Student: The target is the gammaproteobacterial endoribonuclease YbeY: MLLGTRWSKKLLRLMIISNKKLQVEFFKQPNYITKTSNKLEKIIKDFSSFFSINEINLEISFCSAQEIKRINKQFRGQDKPTNVLSFPDENLTNISIICNGEILICNDILLAEAKDQNKEIFNHFVHLLVHSMLHIVGYGHEQENDAILMENNEVKFLSKIGISDPYK

The starting nanobody is: QVQLQESGGGLVQPGGSLRLSCAASGFTSNTLVMSWVRQAPGEGREWVSSINVDLGITFYAKSVKGRFTIARDNVKNTLYLLMDSLKSDDTAVYYCAKVDDEDDEWVVSWGQGTQVTVSS

Backbone model:
Amino acid sequence: MLLGTRWSKKLLRLMIISNKKLQVEFFKQPNYITKTSNKLEKIIKDFSSFFSINEINLEISFCSAQEIKRINKQFRGQDKPTNVLSFPDENLTNISIICNGEILICNDILLAEAKDQNKEIFNHFVHLLVHSMLHIVGYGHEQENDAILMENNEVKFLSKIGISDPYK
Amino acid sequence: QVQLQESGGGLVQPGGSLRLSCAASGFTSNTLVMSWVRQAPGEGREWVSSINVDLGITFYAKSVKGRFTIARDNVKNTLYLLMDSLKSDDTAVYYCAKVDDEDDEWVVSWGQGTQVTVSS
Repeated sequence: MLLGTRWSKKLLRLMIISNKKLQVEFFKQPNYITKTSNKLEKIIKDFSSFFSINEINLEISFCSAQEIKRINKQFRGQDKPTNVLSFPDENLTNISIICNGEILICNDILLAEAKDQNKEIFNHFVHLLVHSMLHIVGYGHEQENDAILMENNEVKFLSKIGISDPYK
Repeated sequence: QVQLQESGGGLVQPGGSLRLSCAASGFTSNTLVMSWVRQAPGEGREWVSSINVDLGITFYAKSVKGRFTIARDNVKNTLYLLMDSLKSDDTAVYYCAKVDDEDDEWVVSWGQGTQVTVSS
């Protein structure tokens, strides 16, 4: 059973981005996400093309700091809140890169981070989403050189869609 | 015509290392992804690792992340899989695969495979 099905029973809102290669479902998303669904669809399509990702199948849920802290302890052994948790599905039969999984986001932490860093909340969310999708597909950043390469390609993609470098 | 030829397989003890090679004659501008896929006896194919050709970024299955490294030599037009800390579960035929974008269709080319056996 996928982790996403456990908290999907508490659906208050559902936004879906769906086409031939994309199935992205949002649960409990804040209004700034709902209002940008067309822009997000384009961004996710552009991500797929830029990184050569064949399919994207995601469940993206928003929760409180208390809820994400509990899950962070359960699955990562860390008893503290975090901005995002990503849970990839296994890609056992594919020969191409598929982004399948679940993303859990604490919007209150994202808002606080955006304020502290003088960033627009939407741009901060998009950066976090791109980072999470790369993690789900299995992008290697466990070594310092891998982390630098990942950040460089994140910046390159974000620049192409009009979002300034989040690491400066 | 792209022709994929794997080599470097063999018998190795648990904890050992191997380097697989895949010679790819003719690298074209429409190539999106090069991959390693493995098939253990009596099992389906399992994706191992891929490299995005244009960006040079790498992706790994959870089962091999931190132990395997995919790399490409653009001068020799060769794809590598460096395998460290091998386990008996890594025993399989390893295939090189290439994915091309031909008019919005993904076209797959396969190599013949090379056997890796981790004795237990």

How does it sit?

Tutor: Numbering each chain sequentially, the binder's CDR2 residues Leu55, Ile57 and Phe59 cover a largely hydrophobic patch including target Phe50, Phe51, Val137 and Tyr139. Binder Val37, Trp47, Val108 and Trp110 gather around Ile95 in a target loop. All structures and binding changes here are predictions, not measurements.

Student: What does V33Y+T58K+V99I do?

Tutor: Val33 in CDR1 touches target Ile97, Thr58 in CDR2 makes a backbone hydrogen bond with target Gly140, and Val99 in CDR3 grazes target Ile95. Predicted affinity rises, making this design the incumbent. Tyr33 hydrogen-bonds to the backbone of target Phe51 and Ser52, Lys58 adds a salt bridge to target Asp146, and Ile99 stays peripheral. Either new polar contact could contribute.

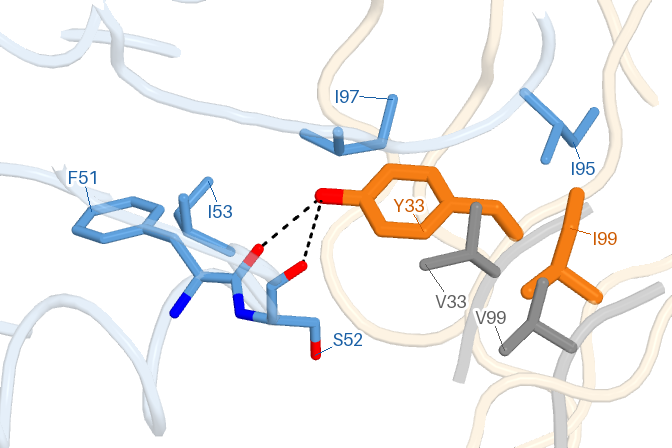
V33Y and V99I near target Phe51, Ser52, Ile95 and Ile97, with old side chains gray, new ones orange and target residues blue. Dashes in these pictures mark polar contacts in a single prediction; some don't hold up in repeat predictions, and the text doesn't count them.

Student: And K58T, undoing the lysine that pairs with target Asp146?

Tutor: Predicted affinity holds about level, and the incumbent keeps Lys58. Threonine only brushes Asp146, so the salt bridge looks dispensable. The earlier gain probably comes from the other edits, with the contacts pointing to Tyr33.

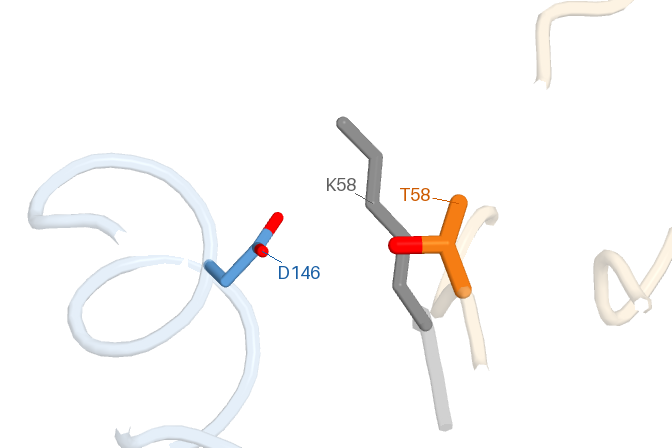
K58T beside target Asp146.

Student: Binder Phe59 rests against target Leu134, Val137, Gly138 and Tyr139. What about F59W?

Tutor: Predicted affinity falls sharply, and no reliable binding arrangement emerges. The larger indole ring may not fit so close to the target loop.

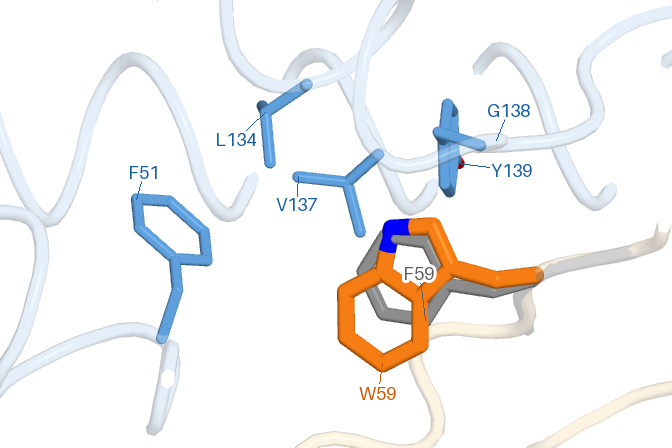
F59W overlaid on the earlier pose, near target Leu134, Val137 and Tyr139.

Student: How does N52Q+I99V+D101E fare?

Tutor: Binder Asn52 lightly touches target Phe51 and Ser52; in CDR3, Ile99 grazes target Ile95 and Asp101 has no lasting contact. There is a large fall in predicted affinity, with the pose uncertain. Such light contacts do not explain it, though a longer glutamine might crowd CDR2.

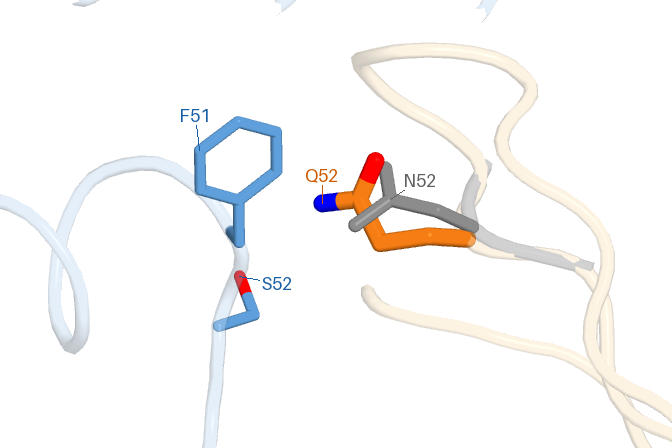
N52Q overlaid on the earlier pose, beside target Phe51 and Ser52.

Student: What about S50H+F59Y?

Tutor: In CDR2, Ser50 just reaches target Ile97, while Phe59 lies against the target loop around Gly138. Predicted affinity falls steeply, leaving no trustworthy pose. Both edits put larger, polar groups near hydrophobic surface, and either could be responsible.

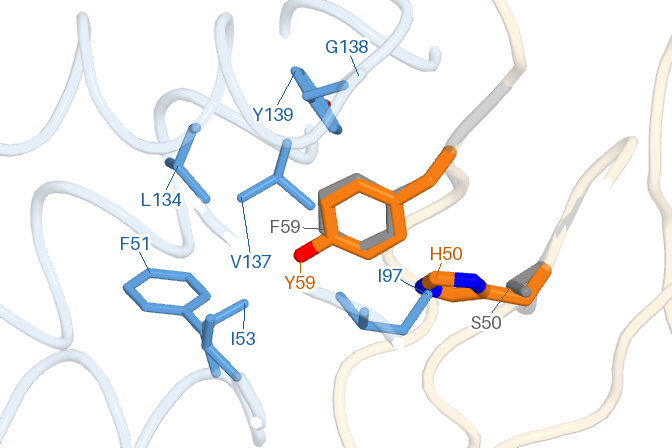
S50H and F59Y overlaid on the earlier pose, near target Ile97, Val137 and Tyr139.

Student: And L32N+L55V+I57L?

Tutor: Binder Leu32 skims target Ser52, Leu55 covers target Phe50 and Phe51, and Ile57 meets target Phe51 and Asn153. This design falls far in predicted affinity and cannot be placed reliably. Shortening or rebranching the CDR2 side chains may spoil their fit, but the CDR1 edit could matter too.

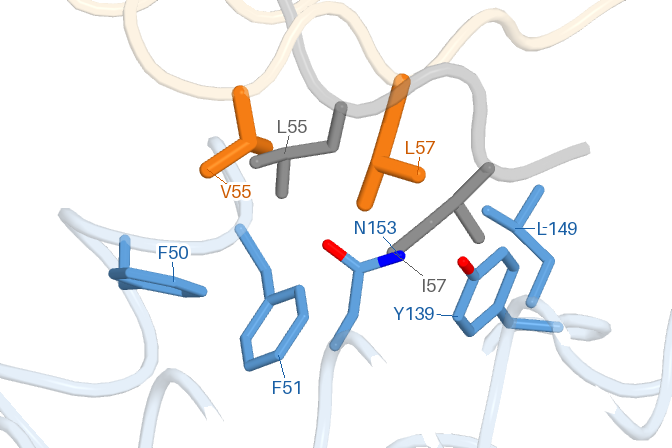
L55V and I57L near target Phe50, Phe51 and Asn153.

Student: What happens with F59A, removing the ring beside target Val137 and Tyr139?

Tutor: Predicted affinity falls heavily, with no convincing pose. Alanine probably leaves too little side chain to fill that hydrophobic space.

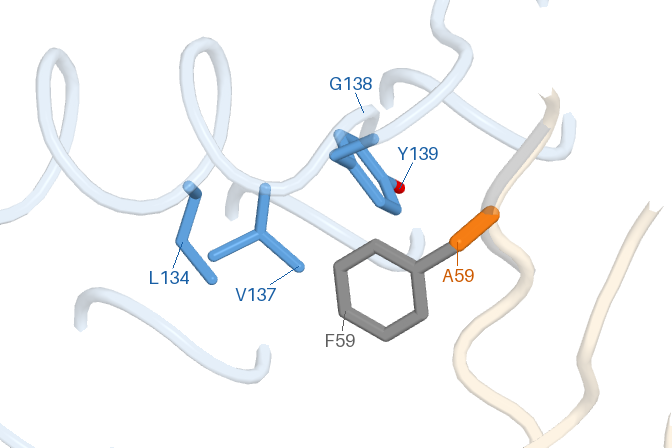
F59A overlaid on the earlier pose, near target Leu134, Val137 and Tyr139.

Student: And L55Y+K58Q?

Tutor: Binder Leu55 leans on target Phe50 and Phe51, and Lys58 engages target Gly140 and Asp146. The fall in predicted affinity is large, and the placement is unresolved. Since losing the lysine is tolerated in K58T, the bulky tyrosine is the likelier cause.

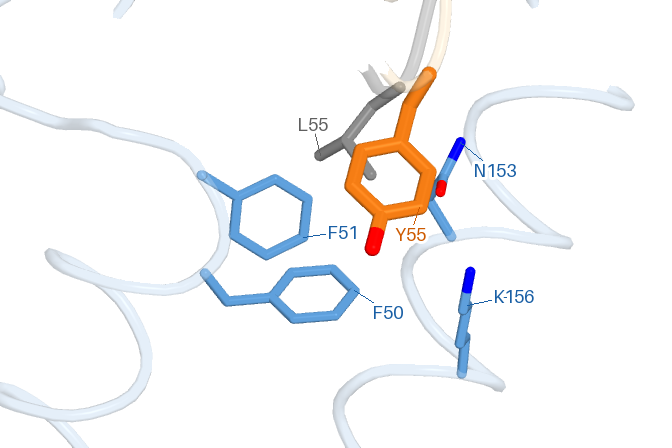
L55Y overlaid on the earlier pose, near target Phe50, Phe51, Asn153 and Lys156.

Student: What does I57M+D101S do?

Tutor: Binder Ile57 touches target Phe51 and Asn153, while binder Asp101 has no steady partner. Predicted affinity rises, and this becomes the incumbent. Met57 keeps those contacts and reaches target Leu134, Tyr139, Leu149 and Met150. Its longer, flexible chain seems to follow the helical surface better. Binder Ser101 stays out of contact, although its contribution is not isolated.

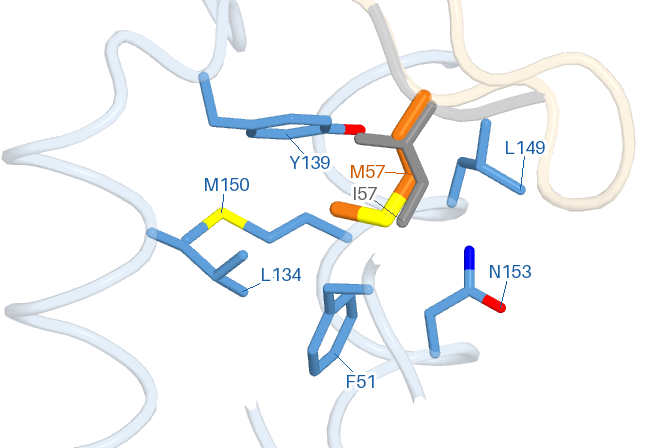
I57M among target Phe51, Tyr139, Leu149, Met150 and Asn153.

Student: How about L55D+F59Y+I99P?

Tutor: Binder Leu55 now touches target Phe50, Phe51 and Asn153, Phe59 meets the target's Gly138 loop, and Ile99 brushes target Ile95. Predicted affinity falls sharply, without a dependable pose. Charge against aromatic rings, an extra hydroxyl, or proline constraining CDR3 could each be costly.

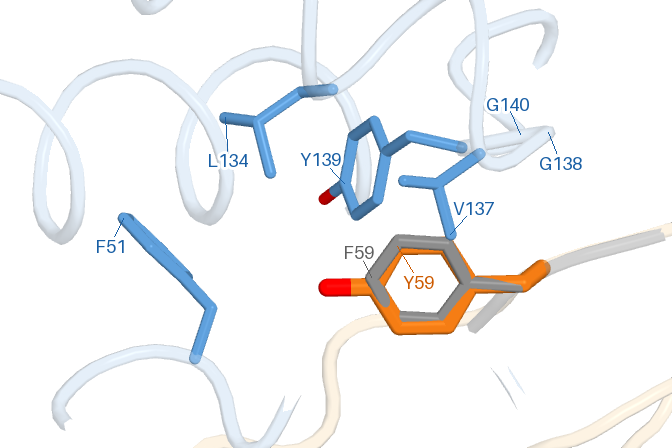
F59Y overlaid on the earlier pose, near target Val137, Gly138 and Tyr139.

Student: Binder Ser50 now rests on target Ile97. What comes of S50K?

Tutor: A steep fall in predicted affinity, and the complex is poorly defined. A long, charged side chain probably finds neither room nor a partner beside that isoleucine.

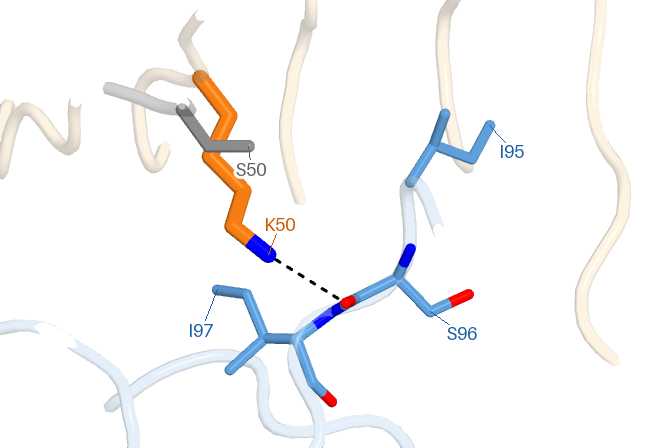
S50K beside target Ile95, Ser96 and Ile97.

Student: And Y33D+N52I?

Tutor: Binder Tyr33 and Asn52 both hydrogen-bond to the backbone of target Phe51, and the tyrosine also lies against target Ser52 and Ile97. Predicted affinity falls a long way, with no clear pose. Isoleucine's side chain cannot hydrogen-bond and aspartate lacks tyrosine's reach, so that anchoring is plausibly lost.

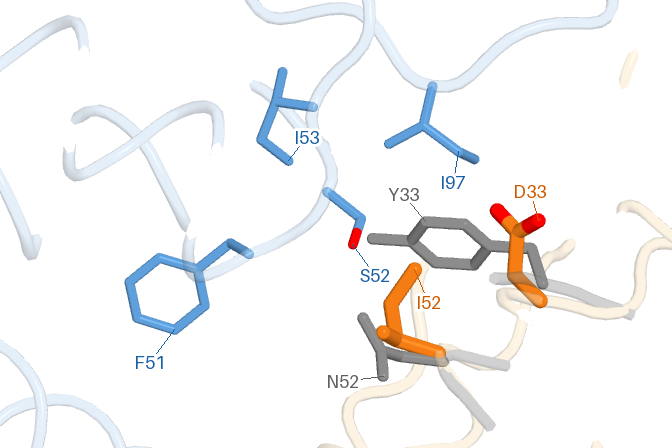
Y33D and N52I overlaid on the earlier pose, near target Phe51, Ser52 and Ile97.

Student: What about Y33L+L55G, where both old residues contact target Phe51?

Tutor: Predicted affinity falls greatly, and the binder's position is uncertain. Leucine lacks the hydrogen-bonding hydroxyl and glycine offers no side chain for packing; either loss might loosen this region.

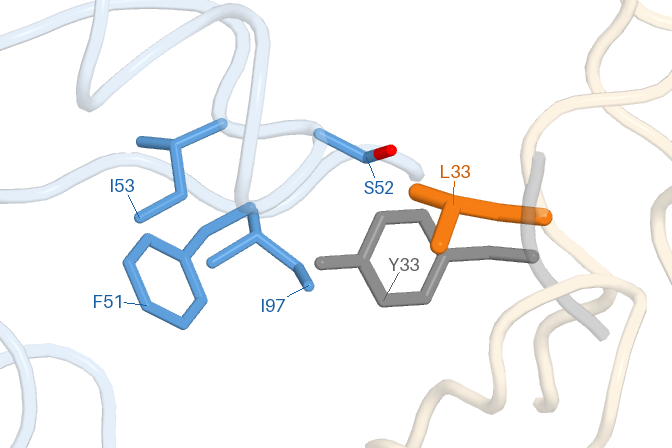
Y33L near target Phe51, Ser52 and Ile97.

Student: And F59I, replacing the ring against target Leu134, Val137, Gly138 and Tyr139?

Tutor: Predicted affinity rises sharply, giving a new incumbent. Ile59 keeps target Gly138 and Tyr139, trading Leu134 and Val137 for Ile97, while binder Tyr33 gains a hydrogen bond to target Tyr139. A compact, branched hydrophobe may fill space that alanine leaves empty while letting its neighbors settle better than aromatic rings do.

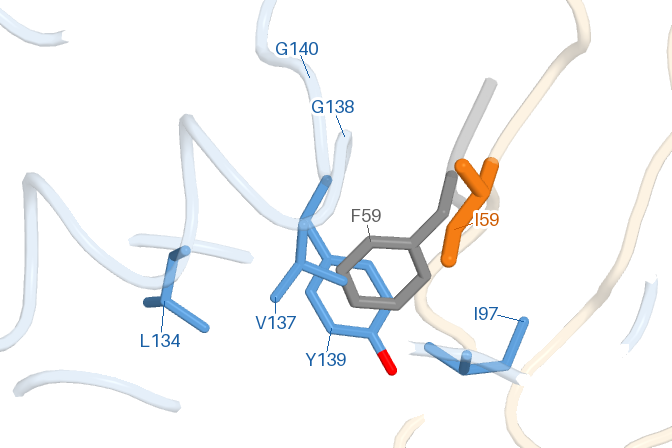
F59I among target Ile97, Gly138 and Tyr139.

Student: What does Y33V+M57L+I59F do?

Tutor: Binder Tyr33 hydrogen-bonds to target Phe51, Ser52 and Tyr139, Met57 spans target Phe51, Tyr139 and the Met150 helix, and Ile59 meets target Ile97, Gly138 and Tyr139. Predicted affinity falls far below the incumbent's. Val33 retains only target Ile97, Leu57 loses target Tyr139 and Asn153, and Phe59 regains target Val137. Undoing F59I probably costs something, as may the lost hydrogen bonds and shorter reach.

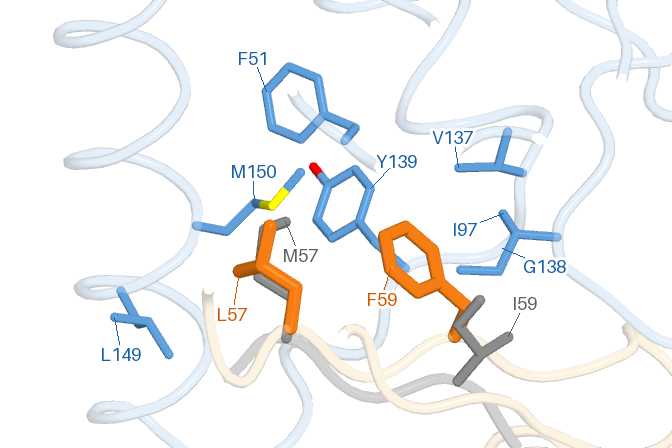
M57L and I59F near target Phe51, Ile97, Tyr139 and Met150.

Student: And S35D+S50G+N52S?

Tutor: Binder Ser35 touches target Ile95, Ser50 grazes target Ile97, and Asn52 hydrogen-bonds to target Phe51 and Tyr139. A large fall in predicted affinity follows, with no credible pose. Burying a charge beside Ile95 or losing the asparagine's bonds could explain it, but the edits cannot be separated.

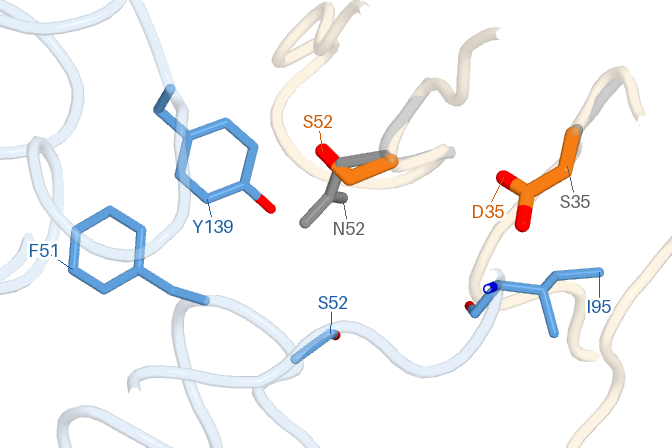
S35D and N52S overlaid on the earlier pose, near target Phe51, Ile95 and Tyr139.

Student: What about L55G alone, removing the side chain on target Phe50, Phe51 and Asn153?

Tutor: Predicted affinity falls steeply. Gly55 makes no lasting contact, and binder Tyr33 shifts its hydrogen bonds from the backbone of target Phe51 and Ser52 to that of Ile95 and Ile97. The leucine therefore seems to help position the wider interface.

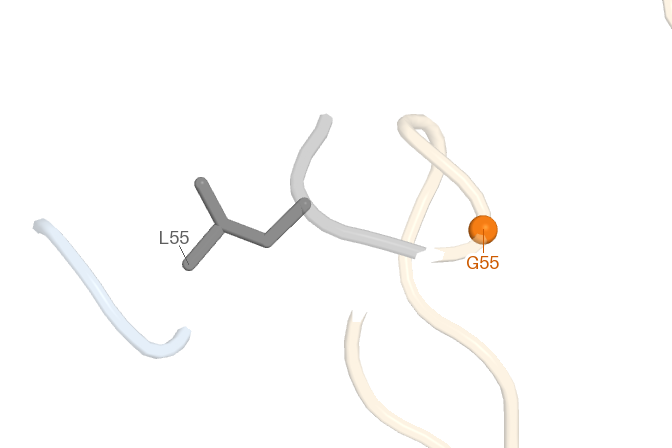
L55G, with the old binder overlaid on the new pose.

Student: Which design comes out best overall?

Tutor: The one carrying V33Y+I57M+T58K+F59I+V99I+D101S, with a confidently modelled interface and predicted affinity far above the start: QVQLQESGGGLVQPGGSLRLSCAASGFTSNTLYMSWVRQAPGEGREWVSSINVDLGMKIYAKSVKGRFTIARDNVKNTLYLLMDSLKSDDTAVYYCAKIDSEDDEWVVSWGQGTQVTVSS

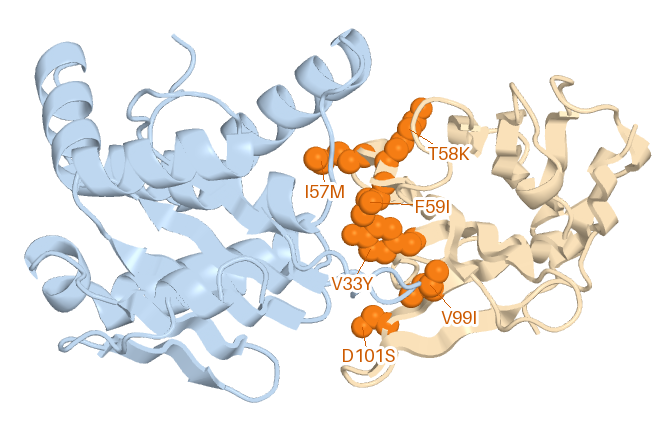
The final complex, with the target pale blue, the binder pale orange and side chains that differ from the start as orange spheres.

Student: So what does this target want from a binder?

Tutor: The predictions favor closely fitted aliphatic side chains in CDR2: Leu55 over target Phe50 and Phe51, flexible Met57 reaching target Leu149 and Met150, and compact Ile59 between target Ile97 and Tyr139. They also favor keeping binder Tyr33 and Asn52 to hydrogen-bond with the target backbone around Phe51, though that evidence comes from combined edits. Binder Trp47, Trp106, Val108 and Trp110 cradle the target's Ile95 loop but are never varied, and the salt bridge from position 58 appears optional.

On the binder, the predictions argue against tryptophan or alanine at 59, glycine at 55 and lysine at 50, and, less directly, against acidic residues at 33, 35 or 55, which face hydrophobic parts of the target.